Student: The target is a DUF1330 domain-containing protein.

Its sequence is: MNFNDTVRSLVESYGDGADGHAPTPAQWQRILQREPNKPFSLVNFFKFHQTADYGDELAPAATGREAFQRYADVSVPSMHGAGGEFLAVAPFAGSLFGQDQDWDLIAIGKYPNLDVFMSLYSNPEYIKAFRHRTAAVARQFVVAMEH

The starting minibinder is: MTERERRRLERRLRAFLRRKGVNVDDPDEMFAIVLMAHNLFPELLKFTSEEIEELIRRLMAED

Co-folded model of the target and the binder:
Amino acid sequence: MNFNDTVRSLVESYGDGADGHAPTPAQWQRILQREPNKPFSLVNFFKFHQTADYGDELAPAATGREAFQRYADVSVPSMHGAGGEFLAVAPFAGSLFGQDQDWDLIAIGKYPNLDVFMSLYSNPEYIKAFRHRTAAVARQFVVAMEH
Amino acid sequence: MTERERRRLERRLRAFLRRKGVNVDDPDEMFAIVLMAHNLFPELLKFTSEEIEELIRRLMAED
Repeated sequence: MNFNDTVRSLVESYGDGADGHAPTPAQWQRILQREPNKPFSLVNFFKFHQTADYGDELAPAATGREAFQRYADVSVPSMHGAGGEFLAVAPFAGSLFGQDQDWDLIAIGKYPNLDVFMSLYSNPEYIKAFRHRTAAVARQFVVAMEH
Repeated sequence: MTERERRRLERRLRAFLRRKGVNVDDPDEMFAIVLMAHNLFPELLKFTSEEIEELIRRLMAED
């Protein structure tokens, strides 16, 4: 795999991540340099806009949650079709330790290997639908977790 | 989807909904339960969120 060409293609599809709506090139490189057969999960924390922010893009008016449903209508079946699984999808229930945080939803997606992750993130229908996630999400925090 | 498959799905979905005790009048609870059902029920993978919500509302009204 040519990592530089792969990262360039991902940045072309998702942007450079400067606004926090996609991975940065360095974040892509970190994931891609993992041991290819070692499973990992992504733990996603989402805070939704009240009104979805499509910027200049044409889209029907939506709440943030409605826009996220547009993304989920593609991303959930695509995740299953690629061979991944969601270990959990559930409302945020508050902080137990440390400073209180304000989130709406937690989703934990497990990838059995790097190829499954890449097949999802390179899927043209997934890439096309990702704009709805960007429009839906006011703030997000996404981290990788070992298994 | 065959009629037998549909009946089986609805039975399983009713059990899930009863276990969760969803308030269908709370939009945040409906958003979450629709998303959970979308992930947990293979038969629903081809459904939109709107179709899943309509199904859930119908089943809860009958229950």

Tutor: All structures and outcomes here come from comparing computed predictions, not from measurements.

Student: Is the N39→A variant a stronger binder?

Tutor: No, it is predicted to bind about as well. In the binder's second helix, alanine gives up a side-chain hydrogen bond to target H80 but keeps the backbone one and still touches target F86. The amide seems dispensable. The starting design remains the running best.

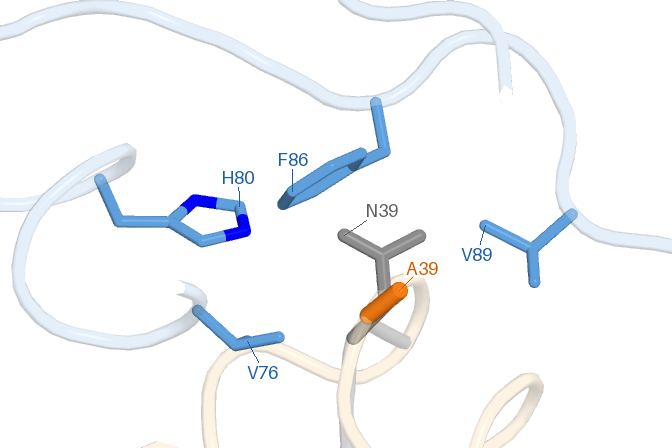
N39→A near target H80 and F86, with the old side chain gray, the new one orange and target residues blue. The close-ups each come from a single predicted structure, whose polar contacts are dashed; only those that persist from model to model count as bonds in the text.

Student: How should A32→M, H38→Y and T48→Y together affect complex formation?

Tutor: It is predicted to be strongly disfavoured. Originally, A32 and H38 in the second helix meet target P91 and the D73/V76 patch respectively, while loop residue T48 grazes target D73. The variant cannot be placed reliably, so there are no new contacts to explain the loss.

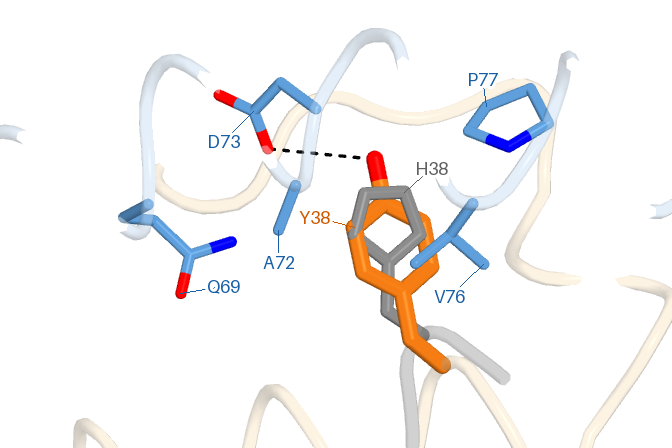
H38→Y near target A72, D73 and V76.

Student: What happens to binding with A32→V and L45→D?

Tutor: It probably stays level. Valine rests on target P91 as alanine does. In the binder's loop, aspartate keeps leucine's contact with target H80, adds a hydrogen bond to it and reaches target P77. These additions bring no net gain, and neither edit is kept.

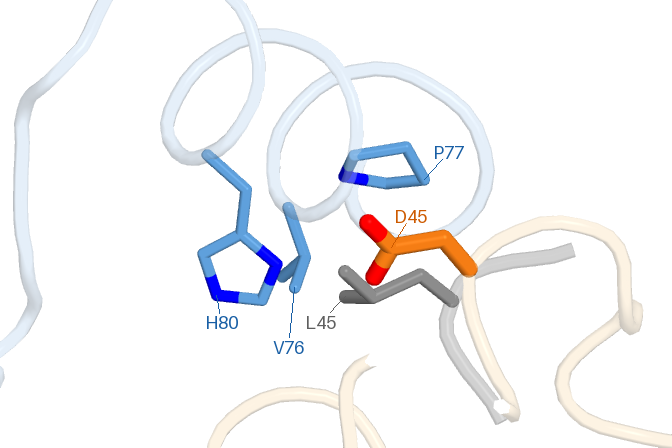
L45→D beside target P77 and H80.

Student: Do D28→E, F31→M and L35→F make a better binder?

Tutor: No, a worse one is predicted. All lie in the second helix. E28 keeps the salt bridge to target R65 but approaches the negative target D104. M31 loses target F68 and Q69 while gaining L105. F35 leaves target L105 and spreads over F68, A72, V76 and F86. Charge repulsion or the lost ring at 31 might outweigh the added packing.

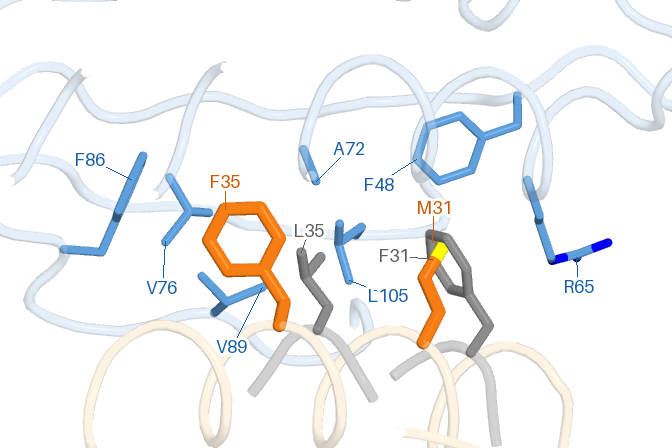
L35→F and F31→M among target F48, R65, F86, V89 and L105.

Student: Is the variant with F31→W and N39→R a stronger binder?

Tutor: No, it is predicted to be much weaker. Binder F31 normally lies against target F48, R65, F68 and Q69, and binder N39 against target H80 and F86. The larger replacements may crowd these sites, but without a dependable bound structure that is a guess.

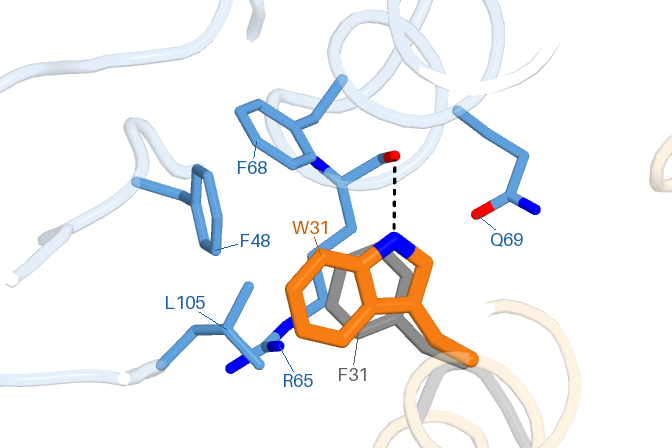
F31→W near target F48, R65, F68 and Q69.

Student: Predict the effect of D28→M, F31→D and S49→A on complex formation.

Tutor: It is predicted to be heavily disfavoured. M28 trades its salt bridge with target R65 for broader packing. D31 now pairs with R65 and hydrogen-bonds to target Q69, but abandons target F48 and F68. A49, in the third helix, loses the side-chain hydrogen bond to target D73. Putting charge beside an aromatic patch is plausibly costly, though the edits aren't separated.

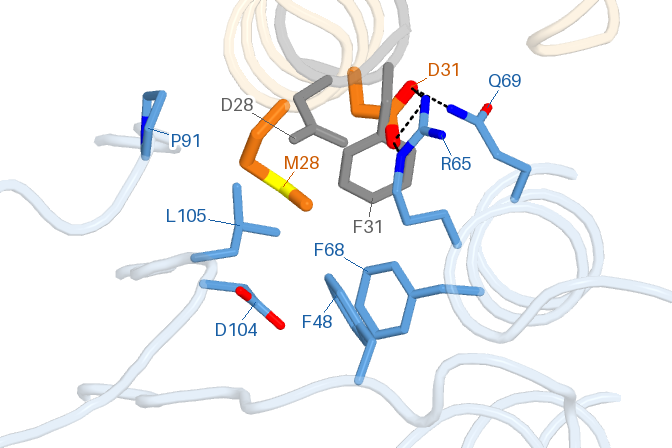
F31→D and D28→M near target F48, R65, F68 and P91.

Student: What happens when the binder carries N39→A and L40→F?

Tutor: Binding probably improves. L40, in the second helix, has no lasting contact, whereas phenylalanine lies across target F86, L87, A88 and V89, a hydrophobic stretch of strand. A39 retains target H80 and F86. Since N39→A alone is neutral, the ring likely supplies the gain. Both edits enter the running best.

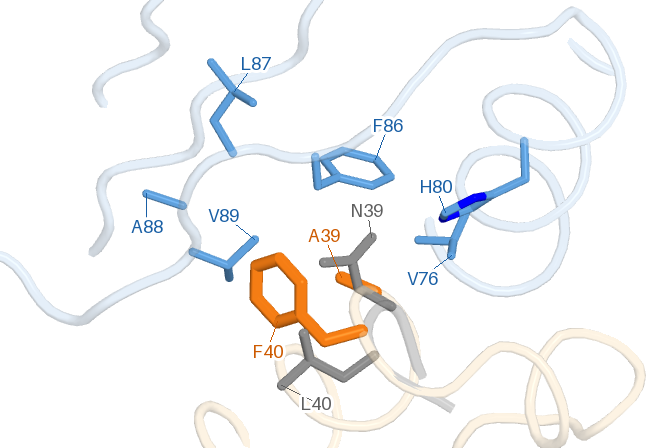
N39→A and L40→F beside target H80, F86, L87, A88 and V89.

Student: Do F40→Y and L45→F make this a better binder?

Tutor: No, it is expected to be worse. Y40 keeps target A88 and hydrogen-bonds to the backbone of target V89, but loses the rest of its strand packing. F45 touches target H80 just as leucine does. Satisfying the hydroxyl may displace the ring at 40, although F45 could contribute too.

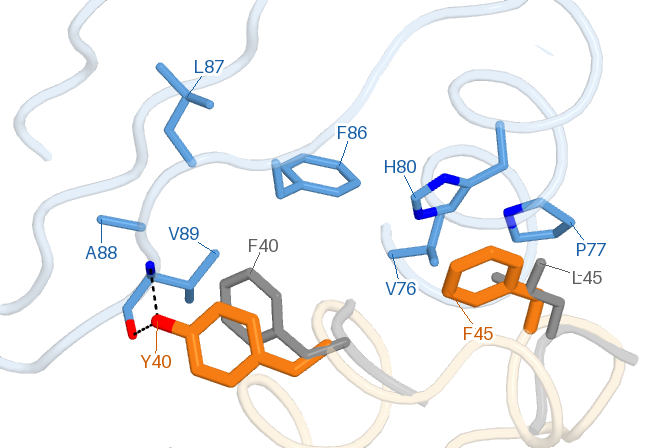
F40→Y and L45→F near target H80, A88 and V89.

Student: Is the S49→H variant a stronger binder?

Tutor: No, its modelled binding is about the same. Histidine reproduces serine's contact with target Q69 and hydrogen bonds to target D73. It also leans on D73, but binder E50 comes near that like charge, perhaps offsetting any benefit. Serine stays.

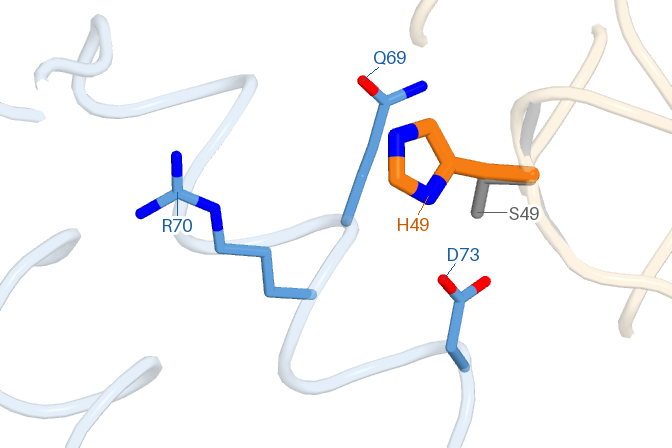
S49→H beside target Q69, R70 and D73.

Student: What is the outcome of L45→K for complex formation?

Tutor: It is predicted to be disfavoured. Leucine rests against target H80, while lysine loses that contact and only brushes target P77. The flexible, positive side chain apparently finds nothing to replace the lost packing.

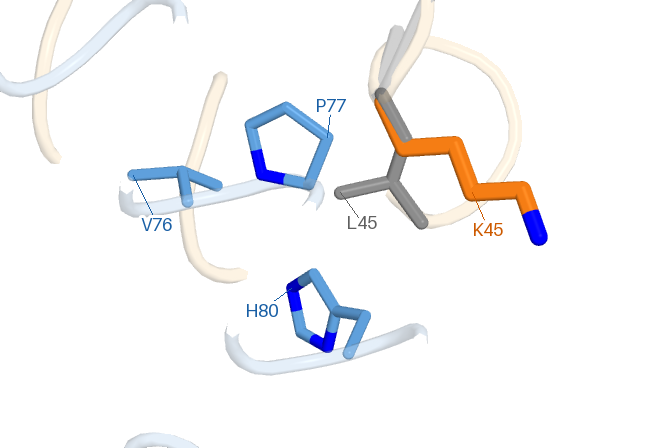
L45→K near target P77 and H80.

Student: What happens to binding with F31→W and A39→M?

Tutor: It probably deteriorates sharply. W31 keeps phenylalanine's partners, adding target L105 and a hydrogen bond to the backbone of target R65. M39 gains target V76 and V89 but loses the backbone hydrogen bond to target H80. The contacts hardly explain so large a drop. Extra bulk at either position may unseat the helix.

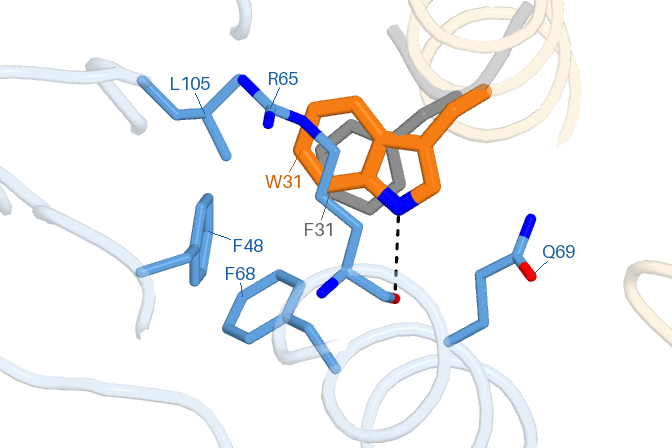
F31→W among target F48, R65, F68, Q69 and L105.

Student: Do L35→Y and H38→R make a better binder?

Tutor: No, a far worse one is predicted. Y35 gives up target L105 and reaches A72, V76 and F86. R38 keeps target V76, adding a salt bridge to D73 and a hydrogen bond to the backbone of A72. These gains don't account for the result, though burying a hydroxyl among hydrophobic residues could be costly.

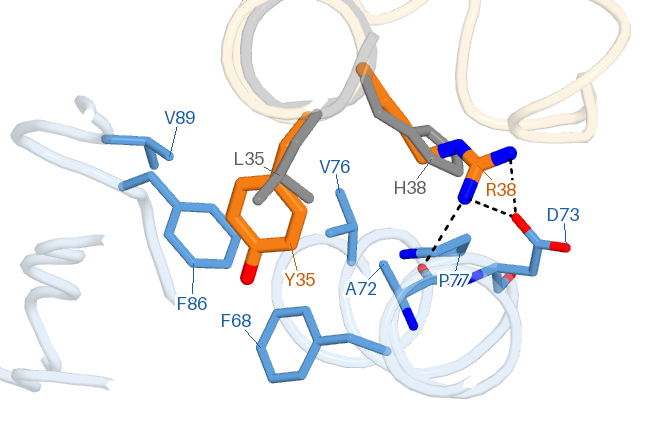
L35→Y and H38→R near target F68, D73, V76 and F86.

Student: Is the M36→Q variant a stronger binder?

Tutor: No, it is expected to bind about as well. This second-helix position touches target V89 either way, and glutamine adds a hydrogen bond to its backbone. That bond may only repay the cost of taking the amide out of water. Methionine stays.

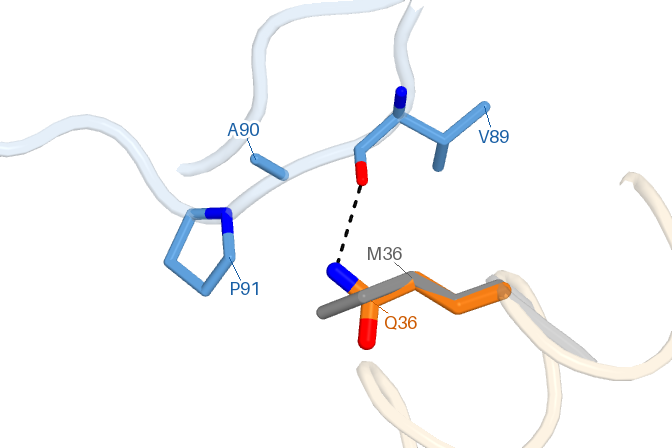
M36→Q beside target V89, A90 and P91.

Student: Predict the outcome of L45→D alone on complex formation.

Tutor: It is predicted to be favoured. Aspartate again adds target P77 and a hydrogen bond to target H80, and binder P42 now settles against H80 too. A short carboxylate is a good acceptor for histidine's NH. The earlier neutral variant includes A32→V and lacks A39 and F40, so context seems to matter. D45 joins the running best.

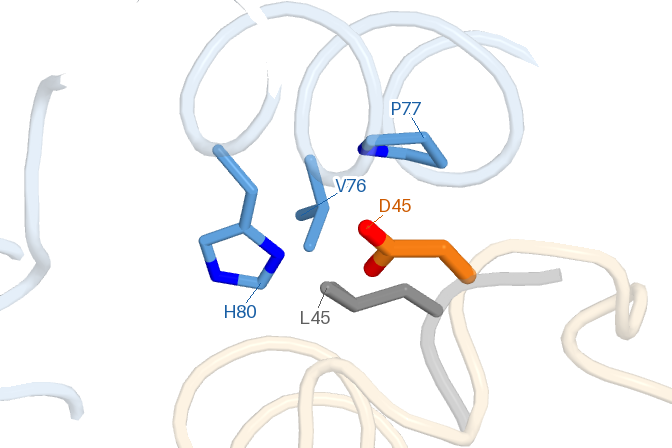
L45→D near target V76, P77 and H80.

Student: What happens when the binder carries D25→N?

Tutor: Binding probably stays level. Neither residue at this loop position makes a persistent contact with the target, so the charge appears to matter little. The edit is not kept.

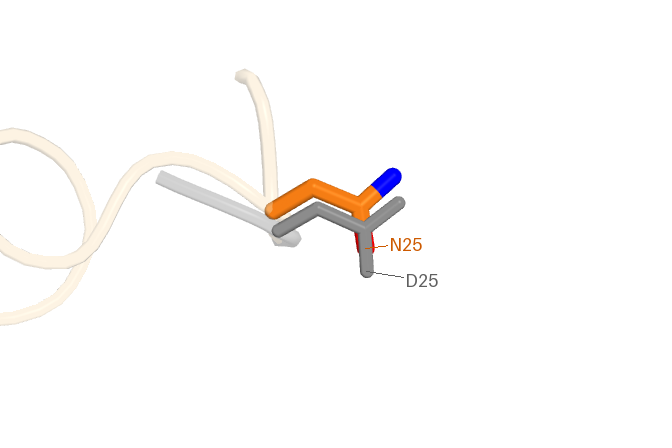
D25→N, with no target residue close enough to draw.

Student: Do F31→L and M36→K make a better binder?

Tutor: No, a worse one by prediction. L31 keeps target F48, R65 and Q69 but loses F68. K36 still touches target V89 and adds a hydrogen bond to its backbone, while binder F40 loses contact with it. Poorer packing at either site could be responsible.

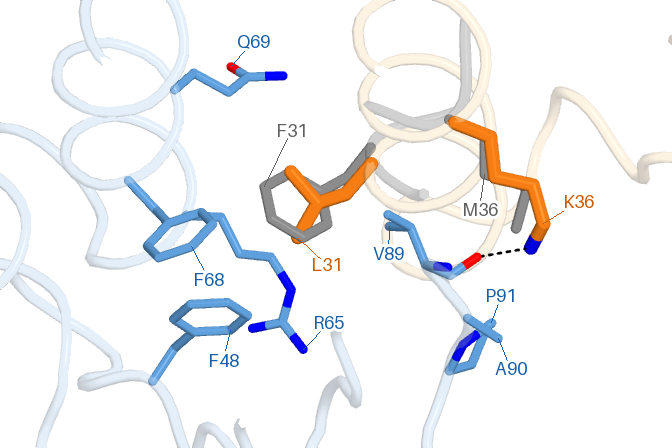
F31→L and M36→K near target F48, F68 and V89.

Student: Is the variant with H38→G and P42→T a stronger binder?

Tutor: No, it is predicted to be far weaker. In the running best, H38 meets target V76 and loop residue P42 meets target H80. Glycine can destabilise a helix and removing proline can loosen a loop, but no trustworthy bound arrangement emerges to support either explanation.

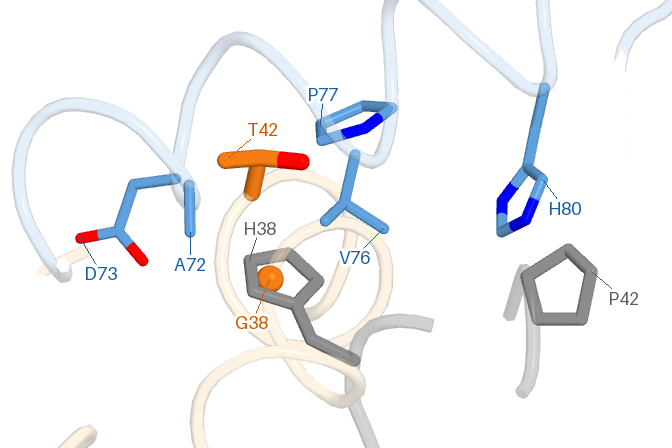
H38→G and P42→T near target D73, V76 and H80.

Student: How should V22→P, D25→N and A32→V affect complex formation?

Tutor: It is predicted to be favoured. Loop positions 22 and 25 have no stable target contact before or after. V32 keeps target P91, and binder H38 picks up target D73. Proline may stiffen the loop, or valine may fit more snugly, but the contacts don't settle which matters. All three edits enter the running best.

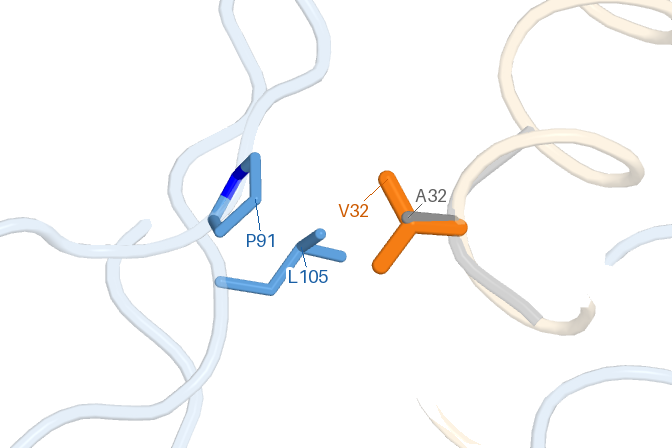
A32→V beside target P91 and L105.

Student: What happens to binding with F31→V?

Tutor: It probably deteriorates. Valine still touches target R65 and Q69 but loses F48 and F68. Binder L35 also loses target L105, and binder H38 loses target D73. Valine seems too short to reach the aromatic patch, so phenylalanine stays.

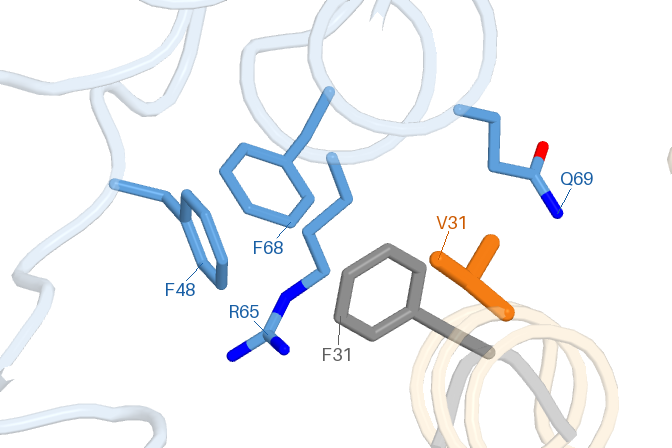
F31→V near target F48, R65, F68 and Q69.

Student: Which design is best overall?

Tutor: The one carrying V22→P, D25→N, A32→V, N39→A, L40→F and L45→D. Its predicted binding is far better than the starting design's, and its interface is modelled with confidence.

Its sequence is: MTERERRRLERRLRAFLRRKGPNVNDPDEMFVIVLMAHAFFPELDKFTSEEIEELIRRLMAED

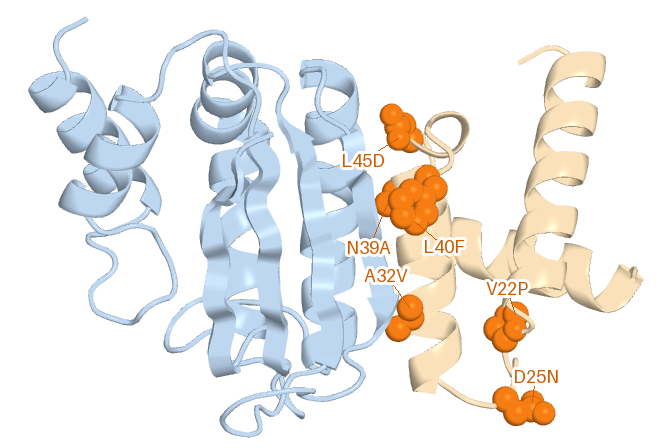
The final complex, with the target pale blue, the binder pale orange and side chains that differ from the start as orange spheres.

Student: What does this target want from a binder?

Tutor: The predictions favour a largely hydrophobic face on the binder's second helix. Phenylalanine at 31 meets target F48 and F68, leucine at 35 meets target F68, V89 and L105, and phenylalanine at 40 covers the target strand around F86 and A88. Small side chains suit binder positions 32 and 39, with H38 resting on target V76.

Around that face, they favour short polar partners: binder D28 for target R65, binder D45 for target H80 with P42 alongside, and binder S49 for target D73, where histidine also serves.

They disfavour valine at 31 and lysine at 45. Every other replacement of F31 also fares worse, as do aromatics at 35, long side chains at 39, tyrosine at 40 and replacements of H38, though these occur only in combinations, so the blame is uncertain. Added contacts or hydrogen bonds alone do not reliably improve predicted binding.